A glutamate juts from a helix of sirohydrochlorin cobaltochelatase from Alteromonadaceae, placing a negative charge beside a greasy patch of proline and isoleucine. That helix and a neighbouring strand form the site for a 124-residue nanobody.

The target: MKALLVVAHGSRRPQSNQEVVELAKQLAEKLSHYSQVHAAFLELVEPTIPQQIERCYQAGAKQITLYPHFLAAGTHVVNDLPRIIEQATNEHPDLTIELLPHLGGFDGLAEYISQAL

The starting nanobody: QVQLVETGGGLVQPGGSLRLSCTASGFTFSSYNLNWVRQAPGKGLEWLSGIFAISGFTSYADSVKGRFTISRDNAKNTLYLQMNSLQPDDTAVYFCARSPPLHYSRYPDAFDYWGQGTQVTVSS

A model of the two together, with the target as the first chain:
């Protein structure tokens, strides 16, 4: 069983967090090969990334994909996510985590944006 | 053709040190997470250490933490394992292994390519 986490920073503005939750819901409706699709937050808001990893693992997911919903490859992509992944796979040796490129690092992003202009 | 070749094994006395090397070819070395795994006589595979491609973040099994150090040299397409304070229980065949793209796991069945291994023997 595979799970997808849409990862964001977390915000004191509830509307920002609701946008991430809504994106996760829309992805769940479009993607049939994930049994679970959830938002997860690095800071300020629950559910946190470690909390969502644990919940998905306990529900039977041995493979979890993290999609970092960040515009740029900052400290969170380079440091925080690898550290969280190391801790989770240490706690659950049979867990495999796939870390996708962040949003700003997707091929084709400039092409997509140009079509709206 | 993907290839991983381990060197640097041998016989060492208890308390000694060895540095293993794994030379890679046939793929973009800097793009893959890499691992060291060992198999002691009559035992299963034991994951020892891993290193992330992008961040260089390292992780270790409790059995080797503090004694072993993983590193990589992307310019030389080479993965290293520095092993200090070796004990007889460290006697094993040591393998380097590659994770699939973007994947991180401590589970050896998740690794897609393996070297042939190098023997390390710790004995008086």
């Amino acid at each position: 069983m595979k799970a997808l986490l849409v990862v964001a920073h977390g915000s004191r503005r509830p509307q920002s967090n609701q946008e991430v939750v809504e994106l996760a819901k829309q992805l769940a409706e479009k993607l049939s090969h994930y049994s679970q699709v959830h938002a997860a937050f690095l800071e300020l808001v629950e559910p946190t990334i470690p909390q969502q990893i644990e919940r998905c693992y306990q529900a039977g997911a041995k493979q979890i994909t993290l999609y970092p919903h960040f515009l740029a490859a900052g400290t969170h992509v380079v440091n925080d996510l690898p550290r969280i992944i190391e801790q989770a796979t240490n706690e659950h040796p049979d867990l495999t985590i796939e870390l996708l490129p962040h949003l700003g690092g997707f091929d084709g992003l400039a092409e997509y944006i140009s079509q709206a202009l | 053709q993907v290839q991983l070749v381990e060197t640097g094994g041998g016989l060492v006395q208890p308390g000694g040190s060895l540095r293993l090397s794994c030379t890679a070819s046939g793929f973009t070395f800097s793009s893959y997470n890499l691992n060291w795994v060992r198999q002691a006589p009559g035992k299963g595979l034991e994951w020892l250490s891993g290193i992330f491609a992008i961040s260089g973040f390292t992780s270790y099994a409790d059995s080797v933490k503090g004694r072993f150090t993983i590193s990589r040299d992307n310019a030389k397409n080479t993965l290293y394992l520095q092993m200090n304070s070796l004990q007889p229980d460290d006697t094993a065949v040591y393998f380097c292994a590659r994770s699939p793209p973007l994947h991180y796991s401590r589970y050896p069945d998740a690794f897609d390519y393996w070297g042939q291994g190098t023997q390390v023997t710790v004995s008086s």

Every complex here is a model and every outcome a prediction, with nothing measured. Numbering runs sequentially along each chain and follows no antibody scheme.

The binder's CDR2 loop covers the helix: Phe52 rests on target Pro82 and Ile85, while Phe57 and Ser59 meet that glutamate, Glu86. CDR3 lies along the strand, with Leu102 and Tyr104 making backbone hydrogen bonds to target Leu99 and Ile97. Each mutant alters the binder and is compared with the incumbent, the best design so far.

Q: Does lysine in place of Arg106 make the complex less stable?

A: Yes, it is predicted to be less stable. Arg106 forms a salt bridge with target Glu86, lies against Thr89 and hydrogen-bonds to Asn90. Lysine keeps the charge but yields no reliable pose, suggesting that arginine's reach and branched tip matter in this arrangement.

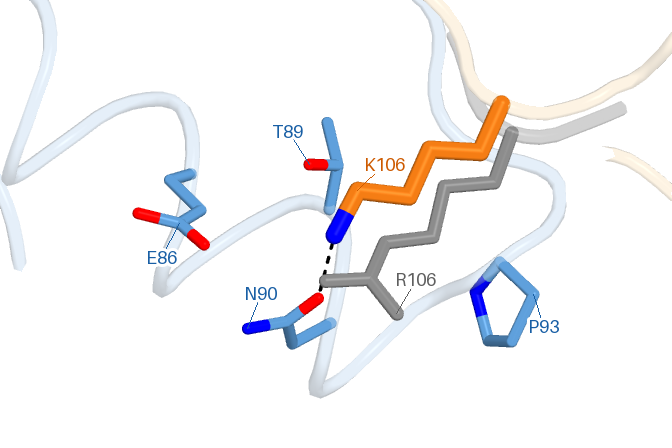
Lysine in place of Arg106 near target Glu86, Thr89 and Asn90, with the old side chain gray, the new one orange and target residues blue. The close-ups each come from a single predicted structure, whose polar contacts are dashed; the discussion ignores those that don't recur across predictions.

Q: Should phenylalanine in place of Tyr104, with tryptophan in place of Ser105, go into affinity maturation?

A: No, the pair is predicted to undermine binding. The mutant finds no settled placement. It loses the Ser105 hydroxyl where the incumbent hydrogen-bonds to target Thr96, and adds bulk there, though either change could be responsible.

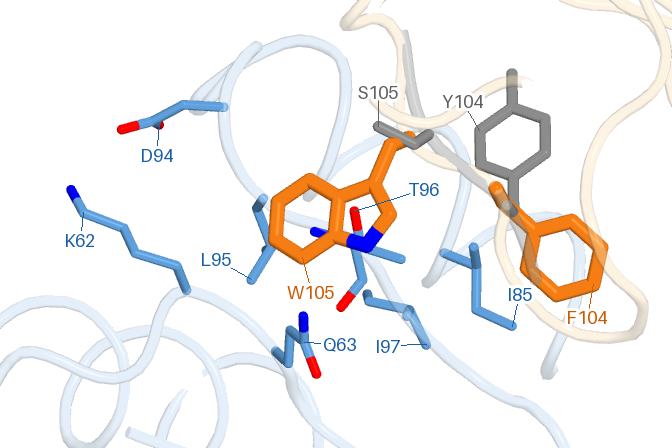
Phe104 and Trp105 overlaid on the earlier pose, near target Ile85, Thr96 and Ile97.

Q: Is the mutant with histidine in place of Ser105 and asparagine in place of Arg106 worse at binding than the incumbent?

A: No, they are predicted to be comparable, and the incumbent stays. The binder sits differently, and these positions give up target Thr96, Glu86, Thr89 and Asn90 without finding lasting partners. The contacts do not explain the tie.

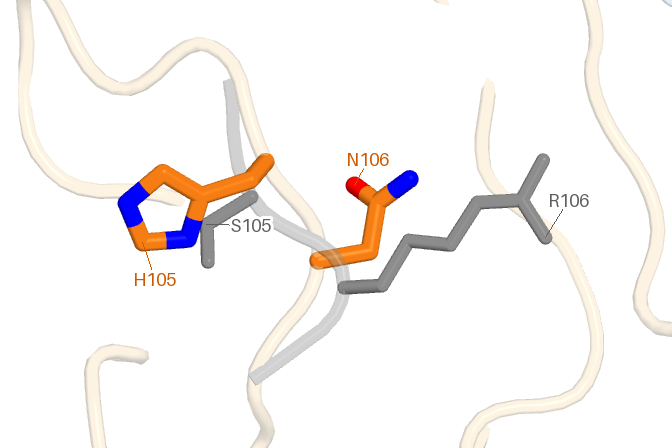
His105 and Asn106, with the old binder overlaid on the new pose.

Q: Would ordering serine in place of Phe52 and valine in place of Tyr104 give me a better binder?

A: No, expect a worse one. Both original rings press on target Ile85. Smaller side chains probably leave that hydrophobic surface poorly covered, and the mutant has no convincing fit.

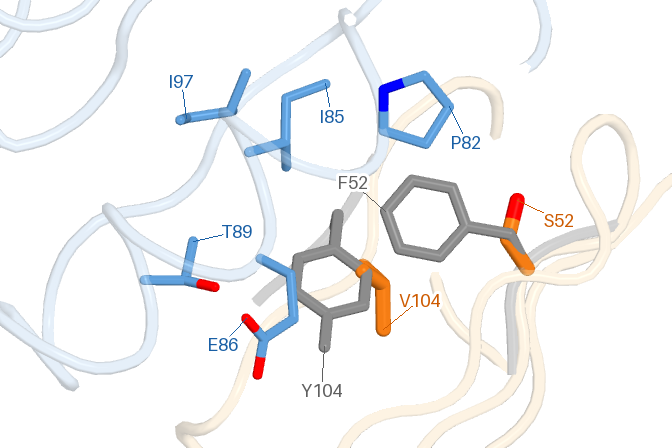
Ser52 and Val104 overlaid on the earlier pose, near target Pro82, Ile85 and Thr89.

Q: Which way does affinity shift with valine in place of Phe52 and histidine in place of Arg106?

A: Downward, by prediction. Valine offers target Pro82 and Ile85 less surface, while histidine is shorter than arginine and mostly neutral, a poorer partner for target Glu86. With the pose uncertain, both explanations are tentative.

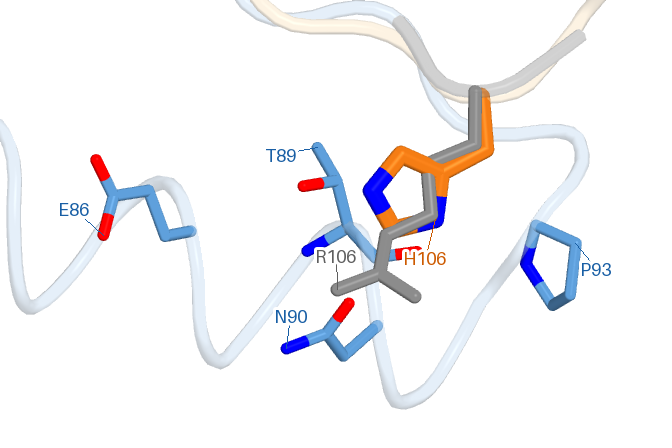
Histidine in place of Arg106, near target Glu86, Thr89 and Asn90.

Q: Do tyrosine in place of Thr58 and phenylalanine in place of Tyr104 destabilize the association?

A: Yes, computed stability falls. Thr58 only grazes target Glu86, whereas Tyr104 leans on target Ile85 and Thr89. Added bulk at 58 or the missing hydroxyl at 104 might hurt, but no dependable pose emerges to tell them apart.

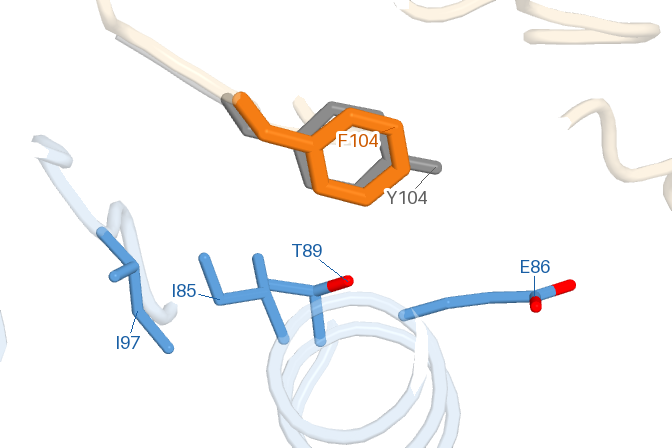
Phenylalanine in place of Tyr104, near target Ile85, Thr89 and Ile97.

Q: Should tryptophan in place of Tyr104 go into affinity maturation?

A: Yes, it is predicted to boost binding greatly, and this mutant becomes the incumbent. Trp104 keeps the packing on target Ile85 and Thr89 and the backbone bond to Ile97, while adding a hydrogen bond to Thr89. Its broad ring, carrying an NH donor, seems suited to this partly greasy, partly polar spot. Binder Ser59 also gains a hydrogen bond to target Glu86.

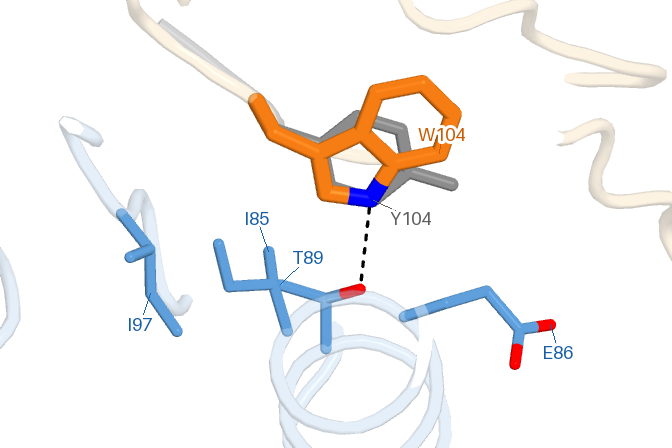
Tryptophan in place of Tyr104, near target Ile85, Glu86, Thr89 and Ile97.

Q: Is binding worse with phenylalanine in place of Ser59 and isoleucine in place of Trp104?

A: Yes, far worse in the prediction. Their hydrogen bonds to target Glu86, Thr89 and Ile97 disappear as the binder shifts. Phe59 merely brushes target Asp107, and Ile104 skims target Leu99 through Pro101.

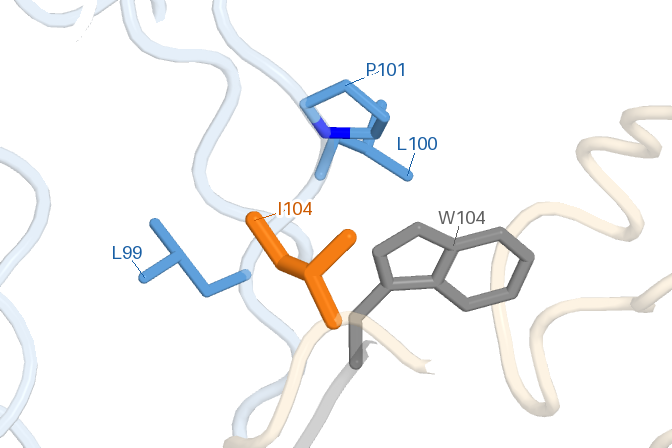
Isoleucine in place of Trp104 near target Leu99, Leu100 and Pro101, with the old binder overlaid on the new pose.

Q: Would ordering lysine in place of Phe52 and aspartate in place of His103 improve on what I have?

A: No, expect a much worse binder. No trustworthy pose appears. In the incumbent's arrangement, lysine would bring charge to target Pro82 and Ile85, and aspartate might repel target Glu98, which His103 lies against.

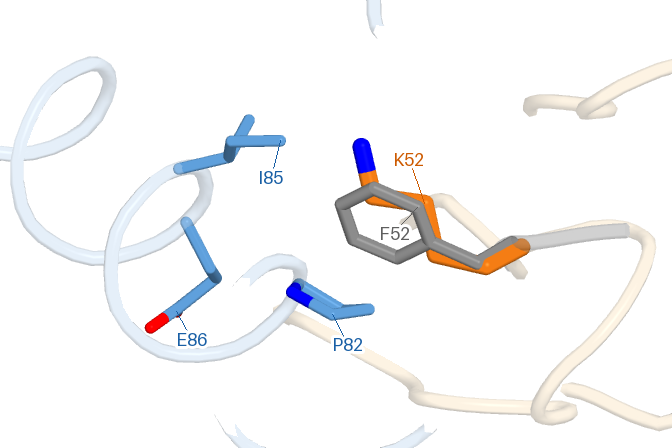
Lys52 overlaid on the earlier pose, near target Pro82, Ile85 and Glu86.

Q: Where does affinity go with tyrosine in place of Ser59 and methionine in place of Tyr107?

A: Predicted affinity drops sharply. Ser59 hydrogen-bonds to target Glu86, and Tyr107 rests on target Asp94. Tyrosine at 59 may hold its hydroxyl too far out, but the mutant cannot be placed with confidence and neither change is isolated.

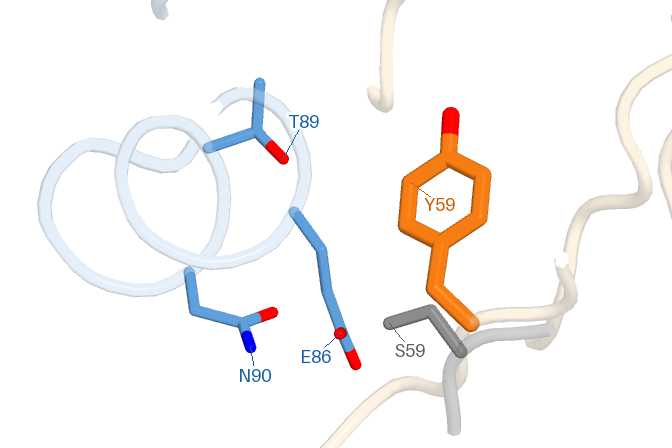
Tyrosine in place of Ser59, near target Glu86, Thr89 and Asn90.

Q: Do methionine in place of Phe52 and glycine in place of Leu102 make the complex less stable?

A: No, it is predicted to be more stable, and both changes carry forward. Met52 still covers target Pro82 and Ile85. Gly102 gives up packing on target Leu100 but keeps the backbone bond to Leu99, which needs no side chain. The contacts alone do not explain the gain.

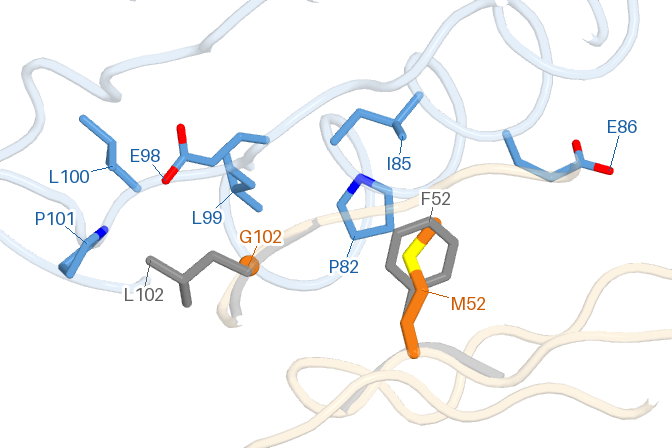
Met52 and Gly102, near target Pro82, Ile85, Leu99 and Leu100.

Q: Do tyrosine in place of Gly102 and methionine in place of Trp104 belong in affinity maturation?

A: No, modelled binding suffers badly. In an altered pose, Tyr102 keeps the bond to target Leu99 and reaches Ile85, but Met104 holds nothing steadily. Losing tryptophan's grip on both helix and strand is a plausible cause.

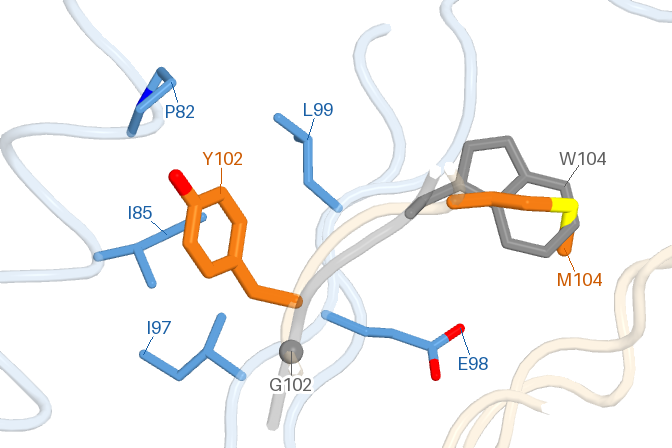
Tyr102 and Met104 near target Ile85, Ile97 and Leu99, with the old binder overlaid on the new pose.

Q: Is the mutant with phenylalanine in place of Met52 and asparagine in place of Tyr107 a worse binder?

A: No, it is predicted to be better and becomes the incumbent. The restored Phe52 touches target Glu86 as well as Pro82 and Ile85, while Asn107 only skirts target Pro93 and Asp94. Binder Ser55 gains a hydrogen bond to the backbone of target Val78. Neither change can take sole credit.

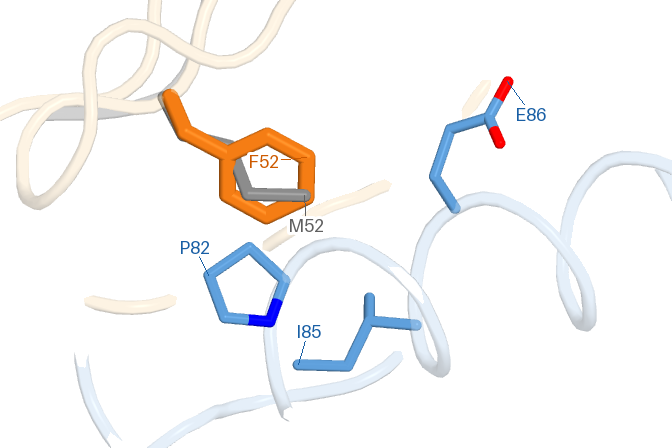
Phenylalanine in place of Met52, near target Pro82, Ile85 and Glu86.

Q: Would ordering methionine in place of Phe52 and tyrosine in place of Arg106 get me a better binder?

A: No, expect a far worse one. Met52 keeps the same partners, and Tyr106 hydrogen-bonds to target Glu86 where arginine bonds to Asn90. Binder Ser55 loses its hold on target Val78. Fresh contacts, including Tyr106 on target Pro93, apparently fail to compensate.

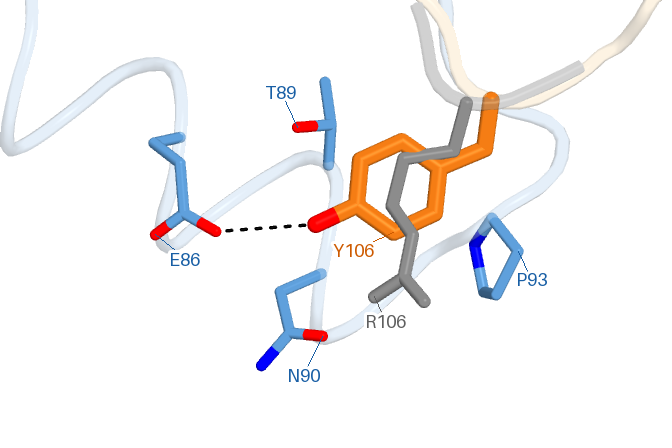
Tyrosine in place of Arg106, near target Glu86, Asn90 and Pro93.

Q: In which direction does asparagine in place of Ile54 move affinity?

A: Neither; predicted affinity is about the same, so Ile54 stays. Its packing on target Val77 disappears, as does the hydrogen bond from Ser55 to target Val78. This edge of the interface seems forgiving.

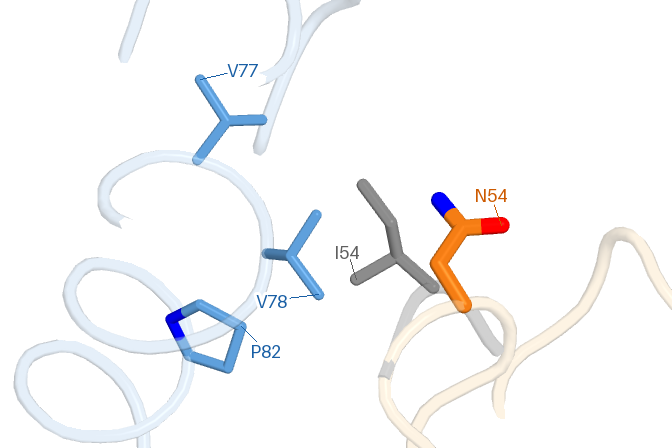
Asparagine in place of Ile54, near target Val77, Val78 and Pro82.

Q: Does lysine in place of Phe57 make the association less stable?

A: Yes, computed stability falls steeply. Phe57 lies across target Arg83 and Glu86, whereas lysine finds no lasting partner. Binder Phe52 also slips from target Pro82 and Ile85 to Asn90. The ring at 57 probably helps seat CDR2, and a positive charge may be unwelcome beside the target's arginine.

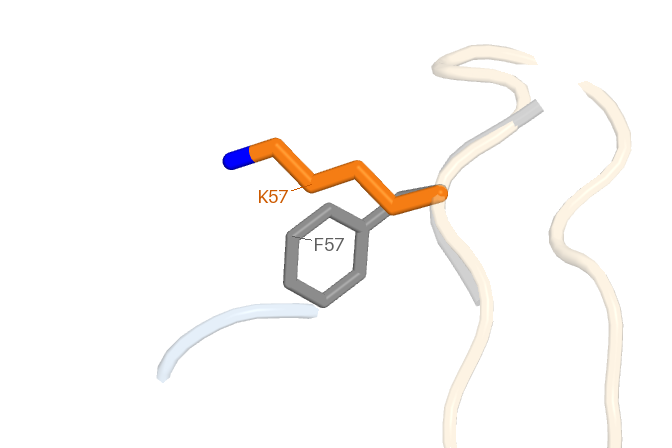
Lysine in place of Phe57, with the old binder overlaid on the new pose.

Q: Should isoleucine in place of Phe52 and aspartate in place of Ser59 enter affinity maturation?

A: No, they are predicted to undermine binding severely. The pose is unresolved, but aspartate would put a negative charge beside target Glu86, and branched isoleucine may fit target Pro82 and Ile85 less well than a flat ring.

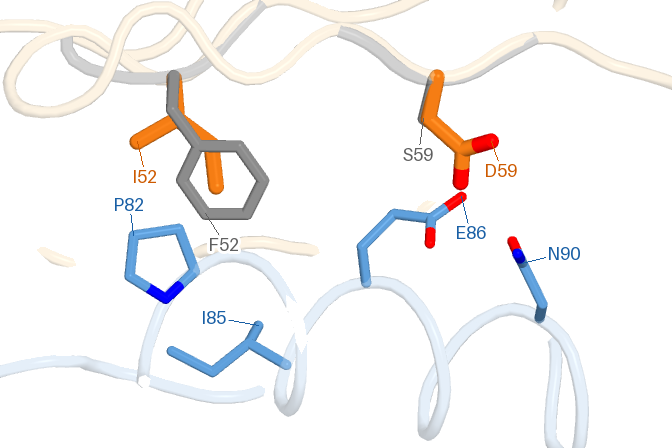
Ile52 and Asp59 overlaid on the earlier pose, near target Pro82, Ile85 and Glu86.

Q: Is binding worse with valine in place of Ser55 and asparagine in place of Ser59?

A: Yes, it is predicted to be far worse. The serines hydrogen-bond to target Val78 and Glu86, respectively. Valine lacks a hydroxyl and asparagine may be too long, though without a credible pose the cause remains open.

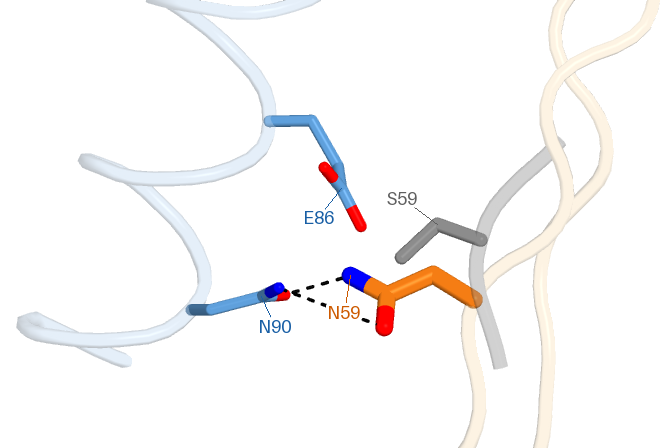
Asparagine in place of Ser59, near target Glu86 and Asn90.

The best design overall carries Gly102, Trp104 and Asn107, and is predicted to bind far better than the start, with a confidently modelled interface.

Its sequence: QVQLVETGGGLVQPGGSLRLSCTASGFTFSSYNLNWVRQAPGKGLEWLSGIFAISGFTSYADSVKGRFTISRDNAKNTLYLQMNSLQPDDTAVYFCARSPPGHWSRNPDAFDYWGQGTQVTVSS

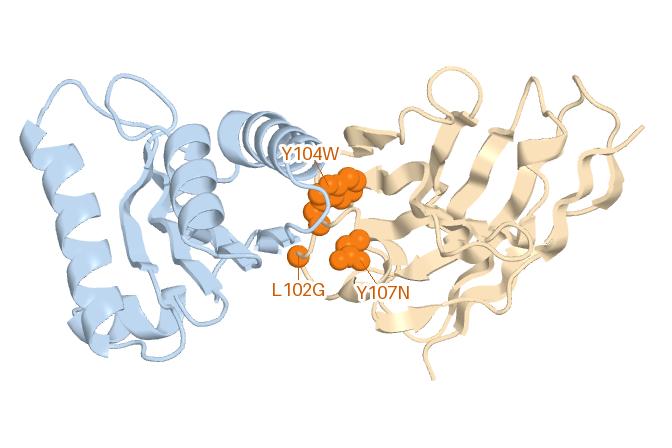
The final complex, with the target pale blue, the binder pale orange and side chains that differ from the start as orange spheres.

For this target, the predictions favor aromatic rings on the helix and backbone pairing along the strand. The clearest preference is tryptophan at binder position 104, covering target Ile85 and hydrogen-bonding to Thr89 and Ile97. Single changes also favor Phe57, over target Arg83 and Glu86, and Arg106, against target Thr89 and Asn90; lysine is a poor substitute for either.

Evidence from paired changes is softer. It favors phenylalanine at 52, with methionine workable, and small serines at 55, 59 and 105, facing target Val78, Glu86 and Thr96. Glycine suffices at 102 for the backbone bond to target Leu99, and the peripheral binder positions 54 and 107 accept asparagine. The predictions argue against shrinking the ring at 104, putting charge on the hydrophobic patch, crowding position 59, or pointing acidic side chains at target Glu86 and Glu98.